An arginine on a loop of the target, a BlaI/MecI/CopY family transcriptional regulator, offered a binder both a positive charge to pair with and a long side chain to lean against. The binder here was a nanobody. Every structure and binding outcome below came from computation, and none was measured.

Target sequence: MGNYKLAEAEEKFAEIIWAHEPISSSELVKVCEKEMNWKKSTTYTVLKKLCQKGIFQNENTTVTARMSREEFYGMQSRKYVEDVFAGSLPRFLTAFCGGRKLSSKEVEEMQRFINEYQEETE

Starting nanobody: QVQLQESGGGLVQPGGSLRLSCSASGSYFFLFQMGWYRQALGKQRELVANIRFLNSKVYIDSVKGRFTISRDNAKNMVYLQMNSLKPEDTAVYFCNAYAFDFFLSGTPVDYWGQGTQVTVSS

Modelled complex:
Amino acid sequence: MGNYKLAEAEEKFAEIIWAHEPISSSELVKVCEKEMNWKKSTTYTVLKKLCQKGIFQNENTTVTARMSREEFYGMQSRKYVEDVFAGSLPRFLTAFCGGRKLSSKEVEEMQRFINEYQEETE
Amino acid sequence: QVQLQESGGGLVQPGGSLRLSCSASGSYFFLFQMGWYRQALGKQRELVANIRFLNSKVYIDSVKGRFTISRDNAKNMVYLQMNSLKPEDTAVYFCNAYAFDFFLSGTPVDYWGQGTQVTVSS
Repeated sequence: MGNYKLAEAEEKFAEIIWAHEPISSSELVKVCEKEMNWKKSTTYTVLKKLCQKGIFQNENTTVTARMSREEFYGMQSRKYVEDVFAGSLPRFLTAFCGGRKLSSKEVEEMQRFINEYQEETE
Repeated sequence: QVQLQESGGGLVQPGGSLRLSCSASGSYFFLFQMGWYRQALGKQRELVANIRFLNSKVYIDSVKGRFTISRDNAKNMVYLQMNSLKPEDTAVYFCNAYAFDFFLSGTPVDYWGQGTQVTVSS
């Protein structure tokens, strides 16, 4: 699954960082003890692992994300579309909509997206 | 290879303002997280601010409300507007670019500028 897949406990830890960043590593330890019942050593070990994956950083004891929550799950979503829908956005959107029609606003937004991302205008 | 060049540093009185600029070489600028870090004499480098490729921004607490990070993808520029400067903001400021490729096994790459000196004193 590559570097982008997190175990369940790691996902909960990541949500804590995204909700509190920028946060000192010592304060993160306190939050994780309270919310996850993690020992200090566990928090530092998992933090180091996720920093090595490039998802977070711990710079001079300040912990921040290197990608937002939306960026992280957006990248996972692209992998999902590639795996399940052979990279086809139309097939994915058809399945996502499930027969629901698009509103006028959604149509307008989709048309702007198509116009911006046309290969020729690159 | 990305090359980064900072400008806009200088000497300013407390309460003053400076605007740092960072130009980036290359055509993939819009995919990078960009950031400003600083290193005061005798101290470790610390994060000041990041702007992600979906334009979310993070600031350390000591600069919130005073500093603003922004980017201009058309010009390959990142800016740091620094207002209400204090003597403790005195440091060499470095531009940083961070590249991460989701679809490889993931060796994230940091690129650094040479730094620009900011001095806040009477």

Numbering runs sequentially along each chain, without an antibody scheme, and residues belong to the binder unless marked as the target's. At the start, that arginine, target Arg66, met Gln33 from the first binding loop (CDR1) and Tyr98 and Asp110 from CDR3, while CDR2 reached target Glu21 and Glu71.

## Design 1: F53T+F100N+L104R

The F53T+F100N+L104R variant was predicted to bind better than the start and became the running best. Thr53 added a side-chain hydrogen bond to target Glu71, which phenylalanine could not make. Asn100 gave up packing against target Tyr4 but hydrogen-bonded to the target backbone at Lys53 and Gly54. Arg104 formed a salt bridge with target Glu82, despite nearing the like charge of target Arg78. Any of these polar additions could have helped.

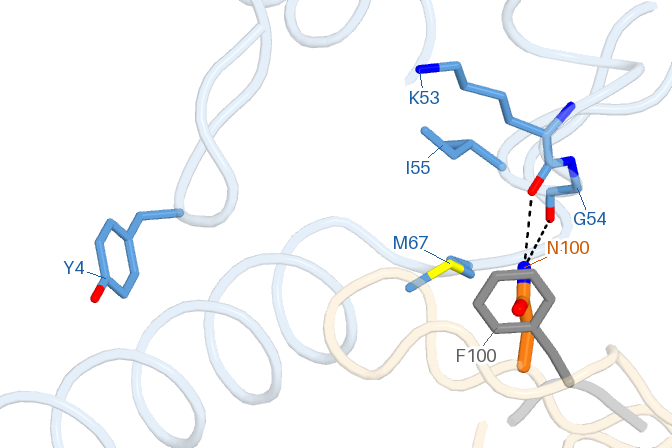
F100N near target Tyr4, Lys53, Gly54 and Met67, with the old side chain gray, the new one orange and target residues blue. These views use one predicted model apiece and draw its polar contacts as dashes; the text follows the consensus of the predictions, so the two can differ.

## Design 2: V58T+N96T+R104F

The expected effect of V58T+N96T+R104F was much weaker binding than the running best. No reliable pose emerged. Val58 had rested against target Glu21 and Pro22, Asn96 had hydrogen-bonded to target Arg66, and phenylalanine could not reproduce the Arg104 salt bridge, so there were several suspects.

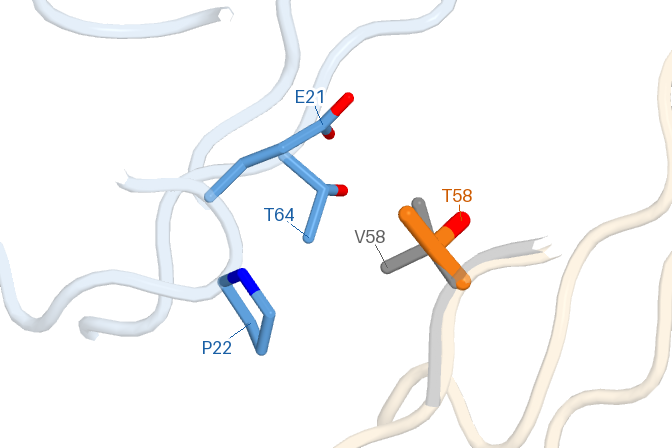
V58T laid onto the earlier design's pose, near target Glu21, Pro22 and Thr64.

## Design 3: N100I+D101F+D110K

N100I+D101F+D110K greatly destabilized the modelled complex, leaving the binder's placement uncertain. Isoleucine lacks the amide with which Asn100 bonded to the target backbone, and Lys110 reversed a charge that had paired with target Arg66. Both plausibly hurt, whereas Asp101 had only grazed target Met75.

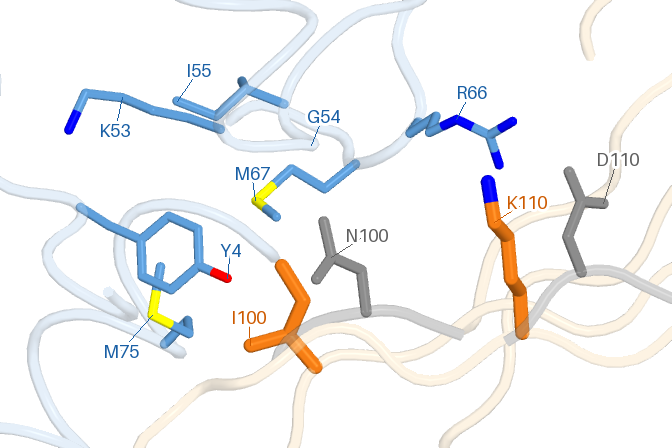
N100I and D110K near target Lys53, Gly54, Arg66 and Met67.

## Design 4: Y98D+F102L

The Y98D+F102L variant was predicted to bind far worse, with no dependable pose. Tyr98 had lain against target Arg66 and hydrogen-bonded to the backbone of target Gly54, a reach aspartate probably could not match. Phe102 had occupied a largely hydrophobic pocket of target Leu6, Lys53, Ile55, Met67 and Phe72, which leucine may have filled less fully.

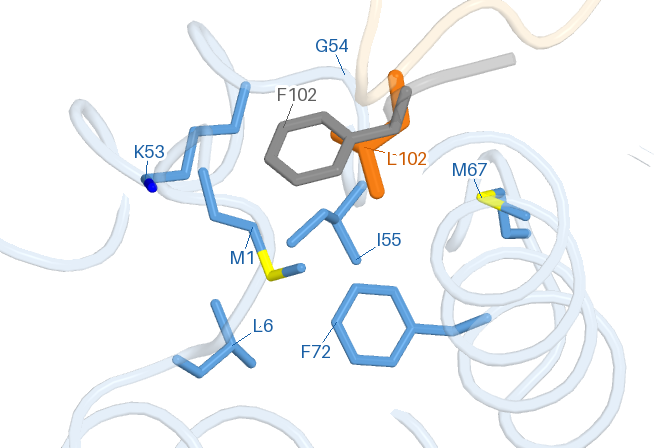
F102L among target Leu6, Lys53, Ile55, Met67 and Phe72.

## Design 5: R52K+F103L+R104P

The computed effect of R52K+F103L+R104P was much weaker binding. The new contacts could not be established. Arg52 had bonded to target Glu21 and Ala65, and Phe103 had covered a patch including target Tyr4, Phe72 and Met75. Proline removed the charge facing target Glu82 and may also have constrained CDR3 awkwardly.

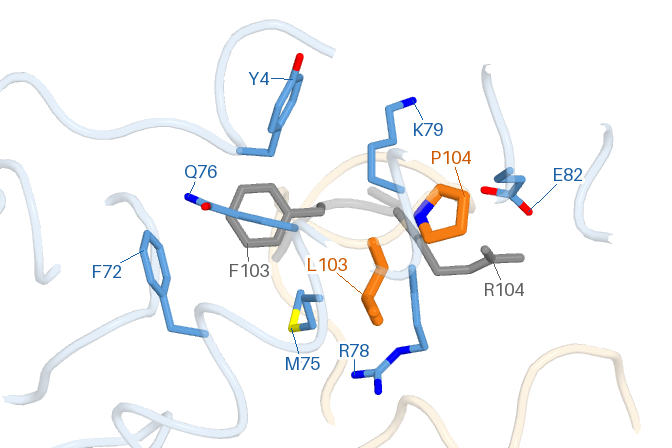
F103L and R104P near target Tyr4, Met75, Arg78 and Glu82.

## Design 6: F102I+F103M+D110V

F102I+F103M+D110V destabilized the predicted complex. Ile102 no longer reached target Leu6 or Lys53, although Met103 kept most of the old ring's contacts. Val110 lost the salt bridge to target Arg66, and Asn96 also let go of that arginine. Hydrophobic stand-ins apparently preserved only part of the interface.

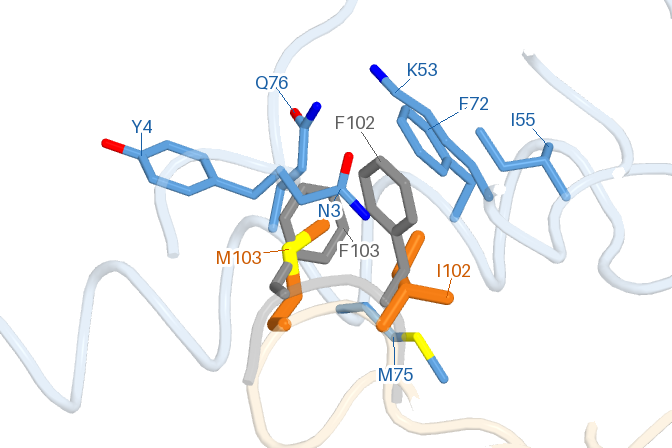
F103M and F102I near target Tyr4, Ile55, Phe72 and Met75.

## Design 7: Q33T

The Q33T variant was predicted to bind better and became the running best. Threonine kept the hydrogen bond to the backbone of target Arg66 but stopped packing against that residue. Framework Tyr37 gained a hydrogen bond to the same arginine, and Asn50 gained one to the backbone of target Ala65. The shorter side chain may have let its neighbours settle closer.

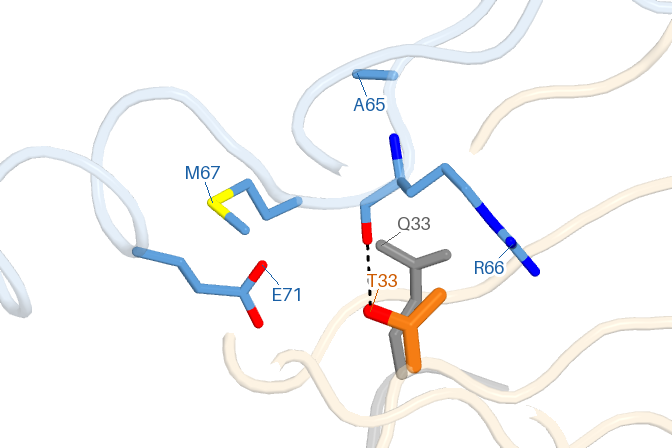
Q33T near target Ala65, Arg66, Met67 and Glu71.

## Design 8: V58M

The expected effect of V58M was weaker binding. In CDR2, methionine still touched target Pro22 and Thr64 but lost valine's contact with target Glu21. A compact, branched side chain seemed to fit here better than a long, flexible one.

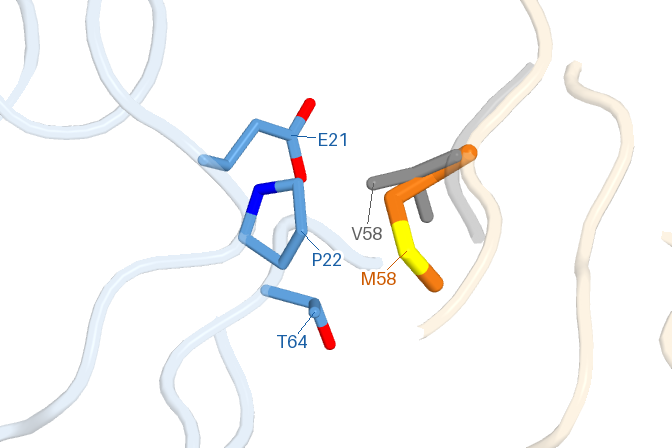
V58M near target Glu21, Pro22 and Thr64.

## Design 9: F103L+S105D

F103L+S105D destabilized the modelled complex. In this comparison Phe103 had no consistent contact, and Leu103 only brushed target Arg78. Asp105 gained a backbone-to-backbone hydrogen bond with target Gly2, while Asn100 lost its bond to target Lys53. These mixed changes did not clearly explain the result.

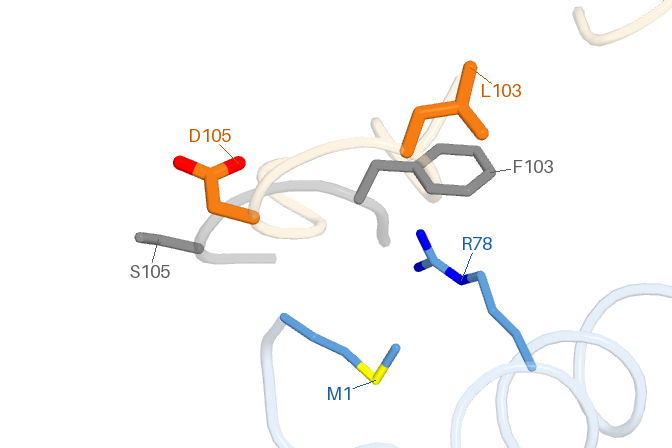
F103L and S105D near target Met1 and Arg78, with the old binder laid onto the new pose.

## Design 10: T33A+V58I+F102L

The T33A+V58I+F102L variant was predicted to bind about as well as the running best and was not kept. Ala33 lost the hydrogen bond to target Arg66, and Ile58 lost contact with target Thr64. Leu102 sat against target Ile55, Met67 and Phe72, whereas Phe102 in this comparison only skimmed target Met75. Gains and losses may have cancelled.

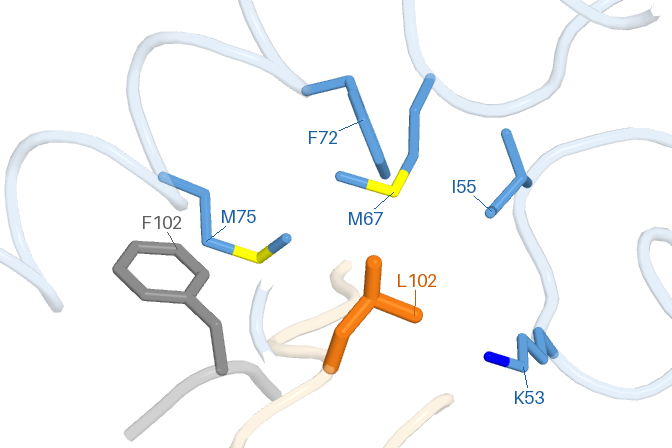
F102L near target Ile55, Met67, Phe72 and Met75, with the old binder laid onto the new pose.

## Design 11: R52Y+A99Y

The computed effect of R52Y+A99Y was stronger binding, and both replacements were carried forward. Tyr52 gave up the salt bridge to target Glu21 but kept the hydrogen bond to the backbone of target Ala65 and the surrounding packing. Tyr99 reached target Met75, where alanine had made no lasting contact. Aromatic rings pack well against methionine, though neither replacement was tested alone.

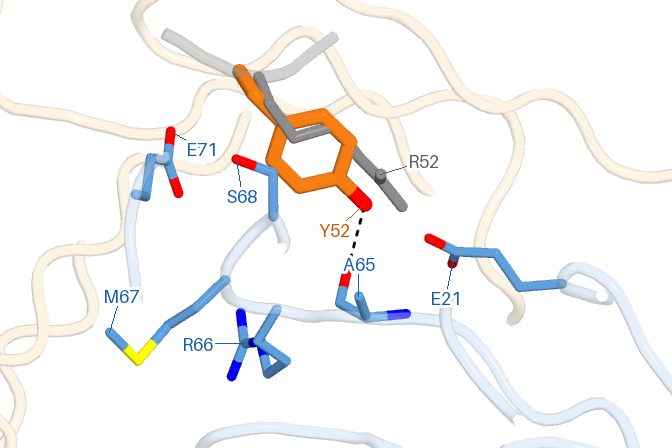
R52Y near target Glu21, Ala65, Met67, Ser68 and Glu71.

## Design 12: T33A+Y98L+F103H

T33A+Y98L+F103H strongly destabilized the predicted complex, and the binder shifted. Ala33 lost the hydrogen bond that threonine by then made to target Glu71. Leu98 still touched target Arg66 but had no hydroxyl for target Gly54. The more polar His103 left the patch around target Phe72 for target Arg78. Each change could have contributed.

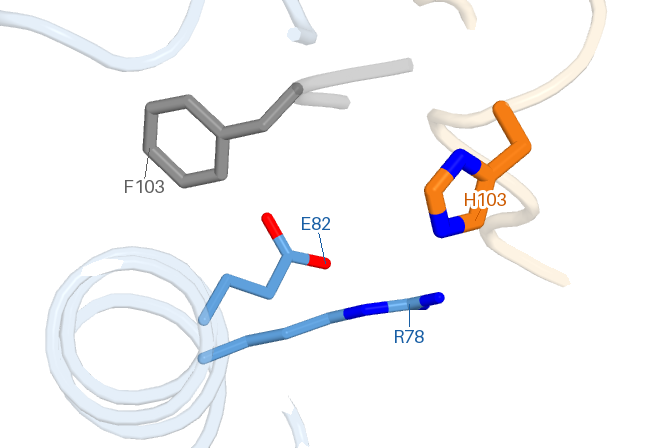
F103H near target Arg78 and Glu82, with the old binder laid onto the new pose.

## Design 13: F30S+G106L+T107P

The F30S+G106L+T107P variant was predicted to bind better and became the running best. None of these positions consistently touched the target before or after, so contacts did not explain the gain. Removing glycine and adding proline might have stiffened CDR3 in a useful shape.

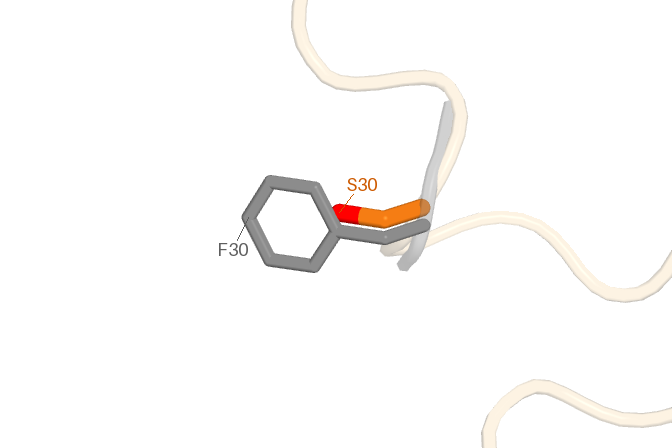
F30S, with no target residue close enough to draw.

## Design 14: Y98W+F102L+D110Q

The expected effect of Y98W+F102L+D110Q was much weaker binding. Trp98 touched target Gly54 without tyrosine's hydrogen bond, and Leu102 traded target Leu6 and Lys53 for target Met75. Neutral Gln110 reduced the salt bridge with target Arg66 to a hydrogen bond. Seemingly mild replacements may have added up to a large loss.

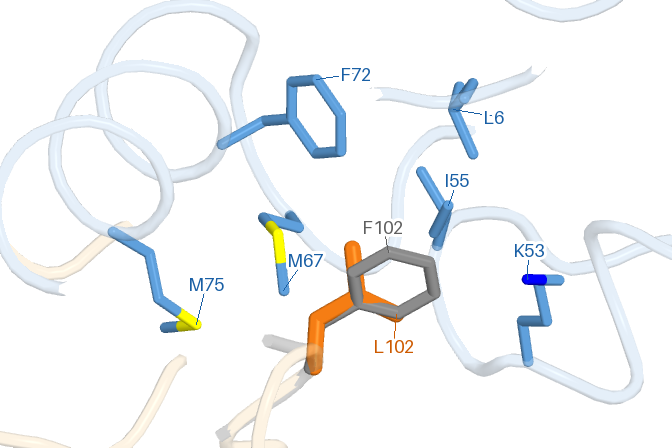
F102L near target Leu6, Lys53, Ile55, Phe72 and Met75.

## Design 15: Y59K+D101W

Y59K+D101W greatly destabilized the modelled complex. Tyr59 had scarcely met target Pro22, whereas Lys59 formed a salt bridge with target Glu21, as did Lys57. Meanwhile Tyr52, Thr53 and Val58 each lost some packing, perhaps because CDR2 was drawn out of position. Residue 101 made no regular contact in either form, but the bulky tryptophan could have acted indirectly.

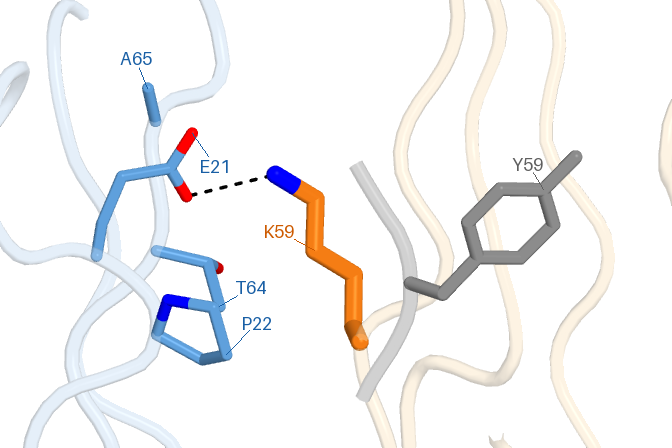
Y59K near target Glu21, Pro22, Thr64 and Ala65.

## The final design and its lessons

Design 13 was the best overall and was predicted to bind far better than the start, through a confidently modelled interface. It carried F30S+Q33T+R52Y+F53T+A99Y+F100N+L104R+G106L+T107P.

Final sequence: QVQLQESGGGLVQPGGSLRLSCSASGSYFSLFTMGWYRQALGKQRELVANIYTLNSKVYIDSVKGRFTISRDNAKNMVYLQMNSLKPEDTAVYFCNAYYNDFFRSLPPVDYWGQGTQVTVSS

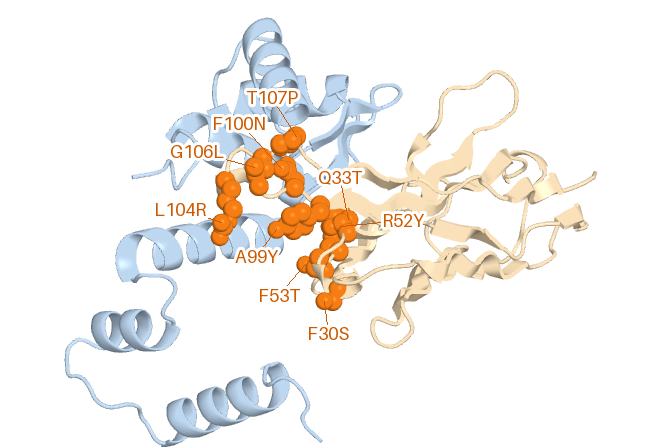
The whole final complex, with the target pale blue, the binder pale orange and side chains that differ from the start as orange spheres.

The predictions favored surrounding target Arg66 with a negative charge at binder position 110, a hydrogen-bonding amide at 96 and a tyrosine at 98, whose hydroxyl could also reach the target backbone. They favored phenylalanines at 102 and 103 for the hydrophobic surface around target Phe72, although those rings' contacts varied between models. Small polar side chains suited the rest: Thr33 and Thr53 facing target Glu71, and Asn100 facing the backbone of target Lys53 and Gly54. Tyr52 and Tyr99 supplied packing, and Arg104 paired with target Glu82.

The predictions disfavored designs that removed the charge at 110, replaced Tyr98 or Phe103, or put methionine at 58. Designs with an aliphatic residue at 102 at best broke even, and extra salt bridges to target Glu21 were no guarantee of a gain. Only Q33T and V58M were tested singly, so the other preferences remain inferences from combined replacements.